Interface changes in a minibinder against a Weissella DUF2785 protein

The target is the DUF2785 domain-containing protein from Weissella paramesenteroides.

Target sequence: MENDYRGFVTNKGWAHAIAHGSDFLGSSLSHTKFHLTNVSELFITLKKVINRLETPFIDEEESRLASAFKLGVQAENISVEDFIKGIQYIDKELWMQYDATKLNTCYRLHTWTLILHHWLIFFSNDSEIKSIVELKLNHYYQKMGYNF

Starting minibinder: SMERLVKIFIDAADYQLSVDPDSKEAKEMKRRAQNMLKIVIANREKGLPEDVEENILKELREIAFKLLKMMF

Backbone model:
Amino acid sequence: MENDYRGFVTNKGWAHAIAHGSDFLGSSLSHTKFHLTNVSELFITLKKVINRLETPFIDEEESRLASAFKLGVQAENISVEDFIKGIQYIDKELWMQYDATKLNTCYRLHTWTLILHHWLIFFSNDSEIKSIVELKLNHYYQKMGYNF
Amino acid sequence: SMERLVKIFIDAADYQLSVDPDSKEAKEMKRRAQNMLKIVIANREKGLPEDVEENILKELREIAFKLLKMMF
């Protein structure tokens, strides 16, 4: 049972995979001529990353993932329309699986809210993105009983 | 720059090979990116012709999601 941990122990673990993948994604999407042919695949990929969570992230994976997408939007390699659709897709999927008795579904929602908070700050000057991010965060607070 | 973009793909393939040294897919993607880098370097002084640049971008797009899926 050592092969998975051996790979992770040599700085090749899950946290390092996310760091390298986020760096690859953000750095490549920062090139203004590099447009991906199917942007929805990025959001499917992000959802899959979140869905692998069995325990909370401990190595700033949320900020790394959020930053990669920020760079893509800022370089106009991810349109605002596609970004908003991606947010709606992931939010719907994570809430559909939510079960208060299953800790991993709670960790996934928590991780998602941390990503959304990064985007709230990153996109404070984009009223469309800000509006959808605030809507999803407010929905989370209402559902979890943190109403203001 | 194109040189920096192609190097990003080589680094991603190298990371994947450090995780799975026997990955035929990562080896092939590294080889393709290394060939693209040679072309970019050979054109440093005069600049990369537009049609060559577009072919490199097309090839990078083809392998981008394969690398992301392997890394994530």
């Amino acid at each position: 049972m050592e092969n998975d941990y051996r790979g992770f122990v040599t700085n090749k673990g899950w946290a390092h995979a996310i760091a390298h993948g986020s760096d690859f994604l953000g750095s490549s999407l920062s090139h203004t001529k590099f447009h991906l042919t199917n942007v929805s695949e990025l959001f499917i990929t992000l959802k899959k990353v979140i869905n692998r969570l069995e325990t909370p992230f401990i190595d700033e994976e949320e900020s790394r993932l959020a930053s990669a997408f920020k760079l893509g939007v800022q370089a106009e390699n991810i349109s605002v329309e596609d970004f908003i659709k991606g947010i709606q897709y992931i939010d719907k999927e994570l809430w559909m699986q939510y079960d208060a008795t299953k800790l991993n579904t709670c960790y996934r929602l928590h991780t998602w809210t941390l990503i959304l908070h990064h985007w709230l700050i990153f996109f404070s000057n984009d009223s469309e993105i800000k509006s959808i991010v605030e809507l999803k965060l407010n929905h989370y607070y209402q559902k979890m009983g943190y109403n203001f | 720059s194109m040189e920096r973009l192609v190097k990003i793909f080589i680094d991603a393939a190298d990371y994947q090979l450090s995780v799975d040294p026997d990955s035929k897919e990562a080896k092939e993607m590294k080889r393709r990116a290394q060939n693209m880098l040679k072309i970019v370097i050979a054109n440093r002084e005069k600049g990369l012709p537009e049609d060559v640049e577009e072919n490199i971008l097309k090839e990078l797009r083809e392998i981008a999601f394969k690398l992301l899926k392997m890394m994530f």

None of these binders has been made or tested; all structures and binding effects are computed predictions.

Trial 1 makes two changes to the starting design, which serves as the reference: S18D in helix 1 and E59M in helix 3. Neither original residue touches the target consistently. No effect on affinity is expected, and the reference stays. The replacements make no lasting contact either, which probably explains the result, although binder Arg61 now reaches target Thr37.

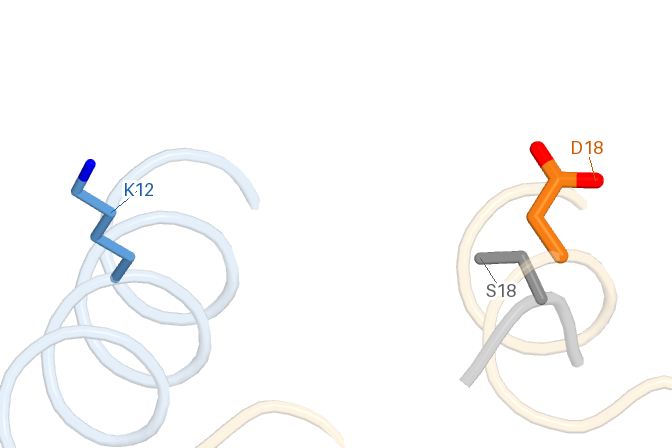
S18D near target Lys12, with the old side chain in gray, the new one in orange and the target residue in blue. The close-ups each come from a single predicted structure, whose polar contacts are dashed; the text goes by what most predictions agree on, which may be fewer bonds.

Trial 2 is F72V, at the binder's C-terminus. Phe72 lies against target Ile18, Gly21, Thr45, Val49 and Leu65, and its backbone hydrogen-bonds to target Arg52. The variant is predicted to perform like the reference and is not kept. Valine touches only target Lys48 and Val49 but preserves the backbone bond. New contacts, from binder Ser1 to target His31 and binder Leu68 to target Leu42 and Thr45, may offset packing lost here and at binder Leu57 and Phe65.

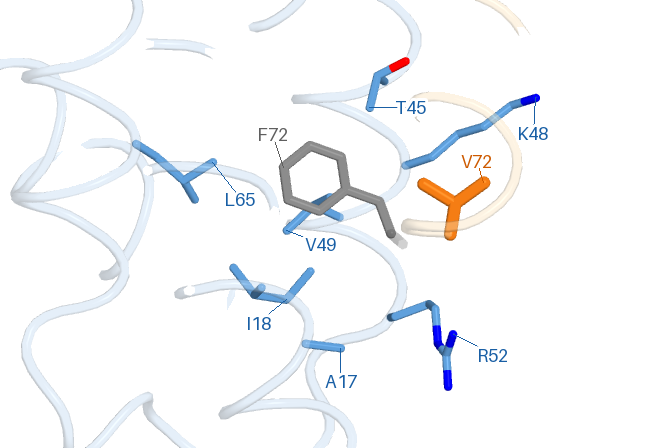
F72V among target Ile18, Thr45, Lys48, Val49, Arg52 and Leu65.

Trial 3 is R61L, in helix 3. Arg61 hydrogen-bonds to the target backbone at Lys33 and His35 and rests against target Phe34 and His35. Predicted affinity is far lower than the reference's, so the change is dropped. The variant cannot be placed reliably on the target. A leucine side chain cannot donate hydrogen bonds, so the likely cause is a lost anchor on this target loop.

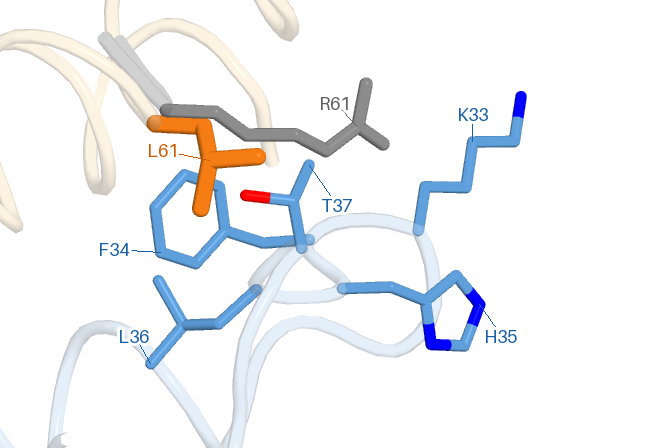
R61L laid onto the reference pose, beside target Lys33 through Thr37.

Trial 4 is F9L, in helix 1, where Phe9 meets target Phe24 and Phe34. With leucine introduced, computed affinity falls sharply, and Phe9 stays. No trustworthy bound arrangement emerges. Leucine is still hydrophobic, which suggests that the target's aromatic pair prefers a flat ring to a branched side chain here.

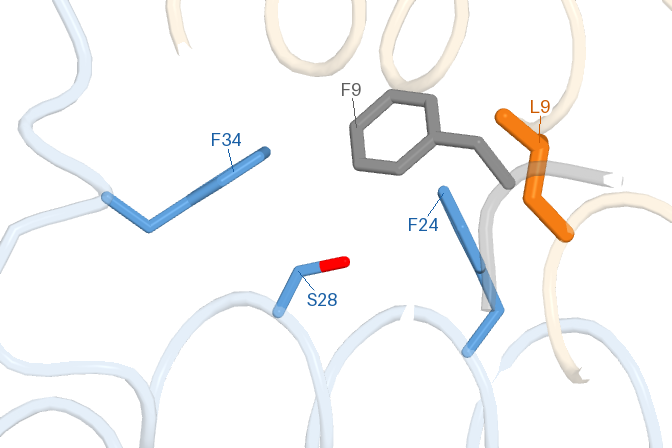
F9L with target Phe24, Ser28 and Phe34.

Trial 5 is E53W, in helix 3. Glu53 lies along target Lys33 and forms a salt bridge with it. Modelled binding moves downward, and the reference stands. Tryptophan touches target His31 and Lys33, but the salt bridge is gone and binder Leu57 leaves target Phe34. The added surface apparently does not make up for the charge pair.

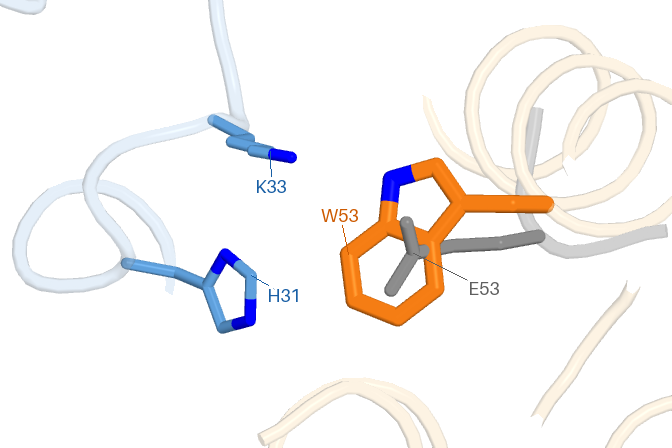
E53W beside target His31 and Lys33.

Trial 6 combines L5A and Y15E in helix 1. Leu5 sits against target Ser28, His31 and Phe34, while Tyr15 touches target Ala17 and His20 and hydrogen-bonds to the backbone of that alanine. The predicted effect on affinity is severely detrimental, and neither change is kept. The binding mode becomes too uncertain to read contacts from. Both changes remove nonpolar surface, but this trial cannot divide the blame between them.

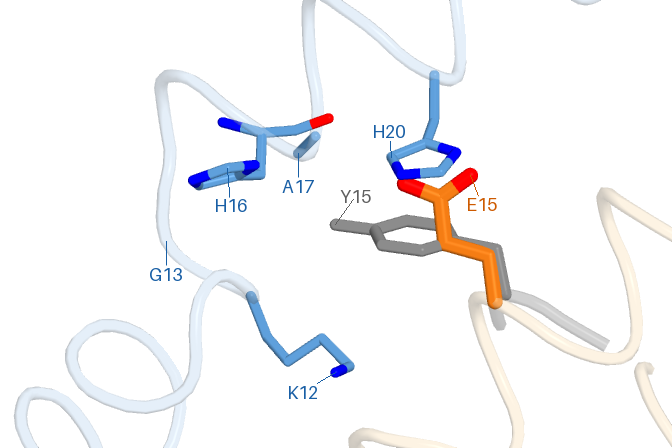
Y15E laid onto the reference pose, near target His16, Ala17 and His20.

Trial 7 is E53D, which keeps the charge that pairs with target Lys33 but shortens the side chain by one carbon. The variant is predicted to underperform the reference and is set aside. Aspartate has no stable target contact, binder Leu57 loses target Lys33 and Phe34, and binder Leu5 loses target Ser28. Taken with E53W, this suggests that position 53 needs both negative charge and reach.

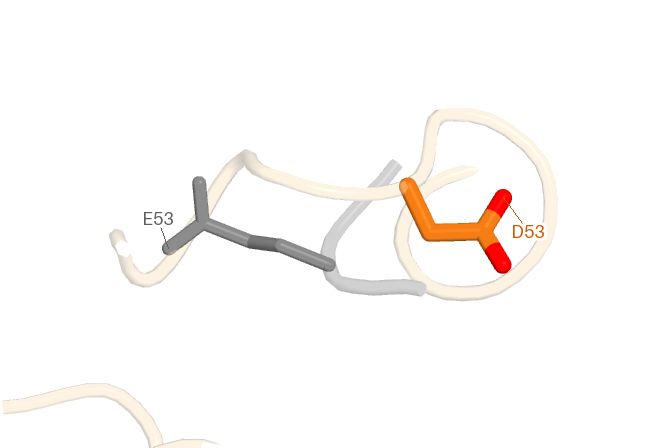
E53D, with the reference binder laid onto the variant's pose.

Trial 8 pairs Y15E with L67K. Tyr15 engages target Ala17 and His20, and Leu67, in helix 3, leans on target Phe24. Predicted affinity is lower, so the reference is unchanged. Glu15 touches and hydrogen-bonds to target His20 but gives up Ala17, while Lys67 still contacts target Phe24. Binder Met29 and Ala64 gain contact with that ring, and binder Leu57, Phe65 and Leu68 each lose some packing. Either new charge could be costly beside nonpolar surface. Since Y15E does less harm in this pairing, L5A probably contributes to the larger drop in trial 6.

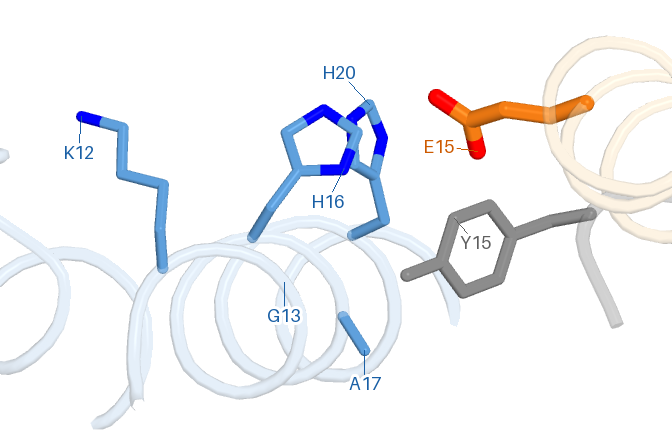
Y15E with target Lys12, Gly13, His16, Ala17 and His20.

Trial 9 is F65I, in helix 3, where Phe65 touches target Leu36, Glu41 and Leu42. With isoleucine in place, predicted affinity rises, and this design becomes the reference. Ile65 keeps target Glu41 and Leu42 but lets go of Leu36. Binder Leu68 gains target Gly21, and binder Lys69 comes near the like charge of target Lys48. The contacts do not clearly explain the gain; perhaps the smaller side chain lets the helix seat more comfortably.

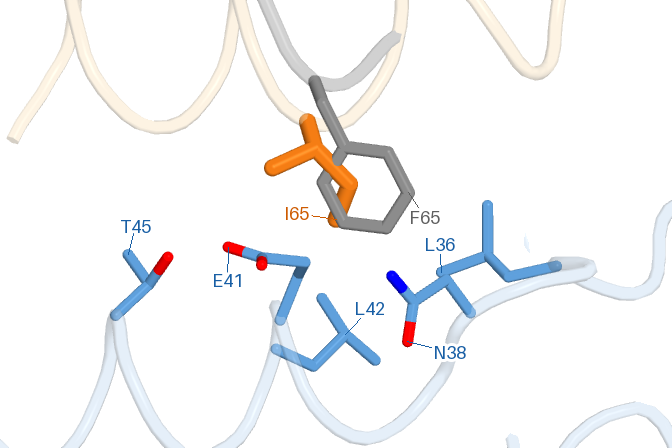
F65I among target Leu36, Asn38, Glu41, Leu42 and Thr45.

Trial 10 is L5T, replacing the leucine that nestles against target Ser28, His31 and Phe34. Modelled binding moves steeply downward, and Leu5 is retained. There is no dependable picture of the complex. Threonine is shorter, more polar and less suited to a helix, and it probably cannot fill this site. That reading also fits the earlier variant containing L5A.

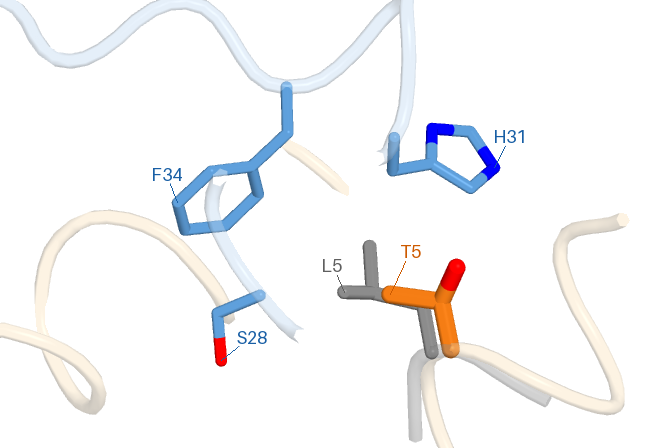
L5T facing target Ser28, His31 and Phe34.

Trial 11 is L68F, in helix 3. In the reference, Leu68 contacts target Gly21, Phe24, Leu25 and Thr45. The expected effect on affinity is detrimental, so leucine stays. The ring keeps target Leu25 and Thr45 and adds Leu42, but leaves Gly21 and Phe24. Binder Tyr15 and Leu57 lose some packing, while binder Phe9 and Arg61 gain some. The larger residue seems to fit only by disturbing the surrounding interface.

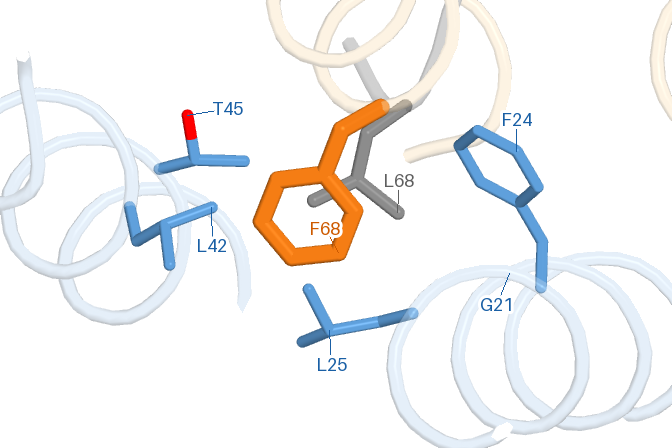
L68F among target Gly21, Phe24, Leu25, Leu42 and Thr45.

Trial 12 is K69E, a charge reversal near the end of helix 3. Lys69 forms a salt bridge with target Glu41 but also sits close to target Lys48. The variant is predicted to underperform the reference by a wide margin and is discarded. Glu69 now lies near the negative charge of target Glu41, and binder Ile65 loses target Leu42. Turning an attraction into a repulsion probably outweighs any relief from removing the lysine pairing.

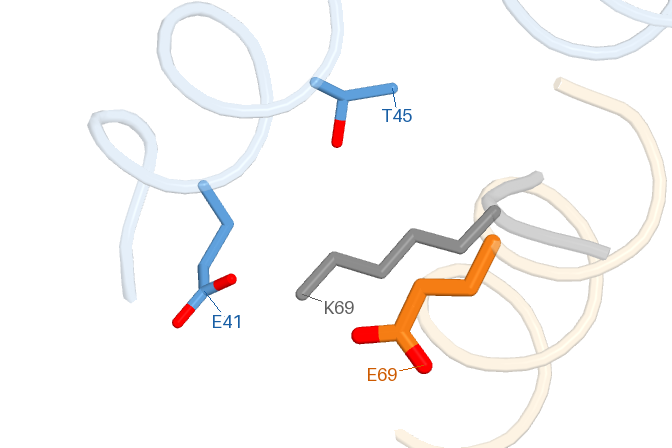
K69E beside target Glu41 and Thr45.

Trial 13 combines F9Y and E53P. Phe9 contacts target Phe24 and Phe34, and Glu53 pairs with target Lys33. Computed affinity is far lower, and neither change carries forward. The variant has no convincing placement on the target. Proline removes the salt bridge and may distort helix 3, while tyrosine's hydroxyl may crowd the aromatic site. Either or both could be responsible.

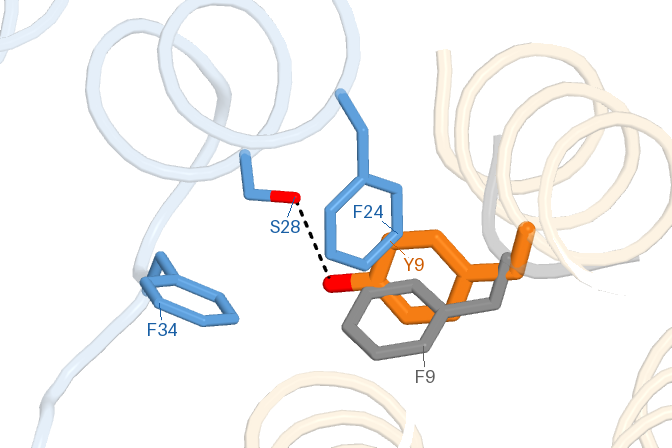
F9Y with target Phe24, Ser28 and Phe34.

Trial 14 changes neighbors in helix 1, I8F and F9H. Ile8 touches target Phe24, Ser27 and Ser28, and Phe9 touches target Phe24 and Phe34. With both introduced, predicted affinity rises, and the pair joins F65I in the reference. Phe8 lies against target Phe24 and Ser27, and His9 keeps both aromatic partners, consistent with a preference for a flat ring there. Binder Arg61 gains target Leu36, and binder Lys69 is no longer close to target Lys48. Target Phe24 gains binder Ala64 and loses binder Met71. Neither change is tried alone, so the credit belongs to the pair.

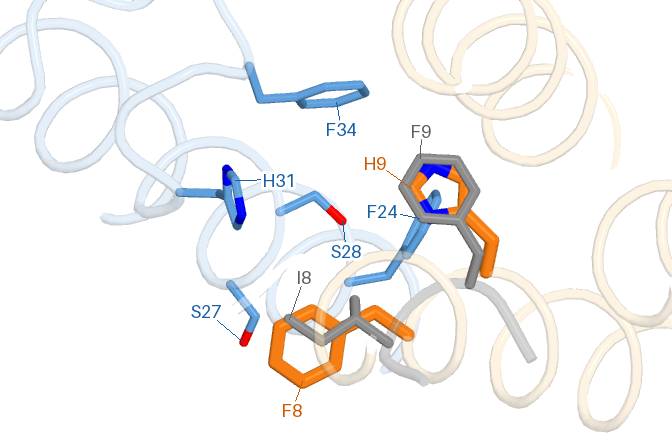
I8F and F9H with target Phe24, Ser27, Ser28, His31 and Phe34.

Trial 15 is A64L, in helix 3, where the alanine touches target Phe24 and Phe34. Modelled binding moves upward, and the variant becomes the reference. Leucine keeps both rings and extends to target Leu25 and Leu36, while binder Leu57 regains target Phe34. Binder Arg61 loses its hydrogen bond to the backbone of target Lys33, but its own backbone now bonds to target Asn38. Leucine most likely fills a hydrophobic space that alanine leaves partly empty.

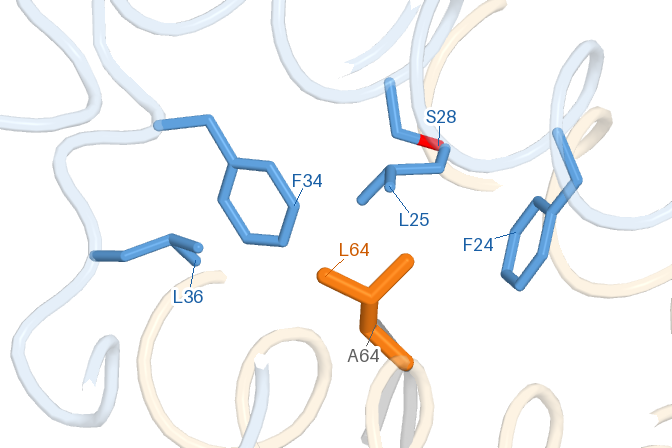
A64L among target Phe24, Leu25, Ser28, Phe34 and Leu36.

Trial 16 is M71A, at the end of helix 3, where Met71 covers target His20 and Gly21. The predicted effect on affinity is detrimental, and methionine stays. Alanine only grazes target Ala17 and Gly21. Glycine leaves a hollow in the target helix's surface, and alanine is probably too short to cover it.

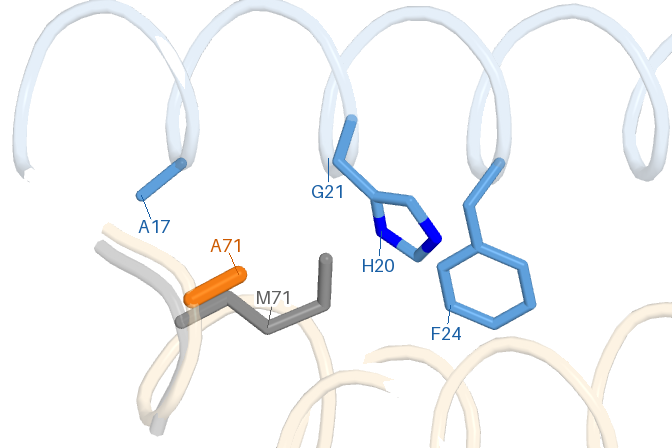
M71A near target Ala17, His20, Gly21 and Phe24.

The best design overall is the one from trial 15. It carries I8F, F9H, A64L and F65I, has a confidently modelled interface, and is predicted to bind far better than the starting design.

Final sequence: SMERLVKFHIDAADYQLSVDPDSKEAKEMKRRAQNMLKIVIANREKGLPEDVEENILKELREILIKLLKMMF

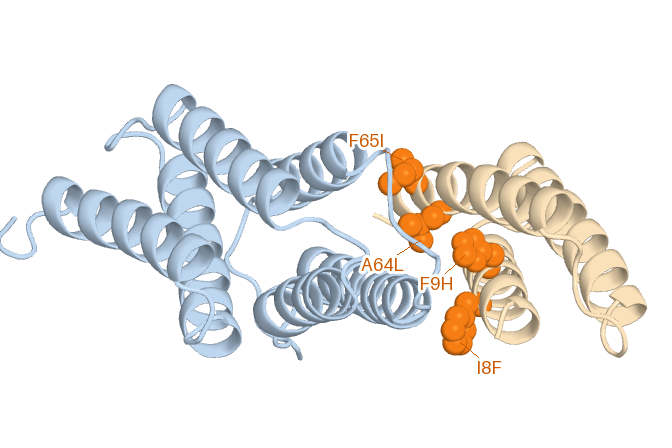
The final complex, with the target in pale blue, the binder in pale orange and the side chains that differ from the start as orange spheres.

For this target, the predictions favor a closely fitted, mostly hydrophobic face around its Phe24 and Phe34. On binder helix 1, that means leucine at 5 and a compact flat ring at 9, with Phe8 and His9 the best pairing tried, while Tyr15 reaches target Ala17 and His20. On helix 3, they favor leucine at 64 and 68, isoleucine at 65 and a long nonpolar side chain at 71. Position 72 accepts valine about as well as phenylalanine, and positions 18 and 59, which lack steady contacts, tolerate the pair of changes tried.

Around that core, the predictions favor polar side chains long enough to reach their partners: binder Glu53 to target Lys33, binder Arg61 to the target backbone around His35, and binder Lys69 to target Glu41. They argue against small residues at binder positions 5 and 71, leucine at 9 or 61, phenylalanine at 65 or 68, a shorter or uncharged residue at 53, and a negative charge at 69.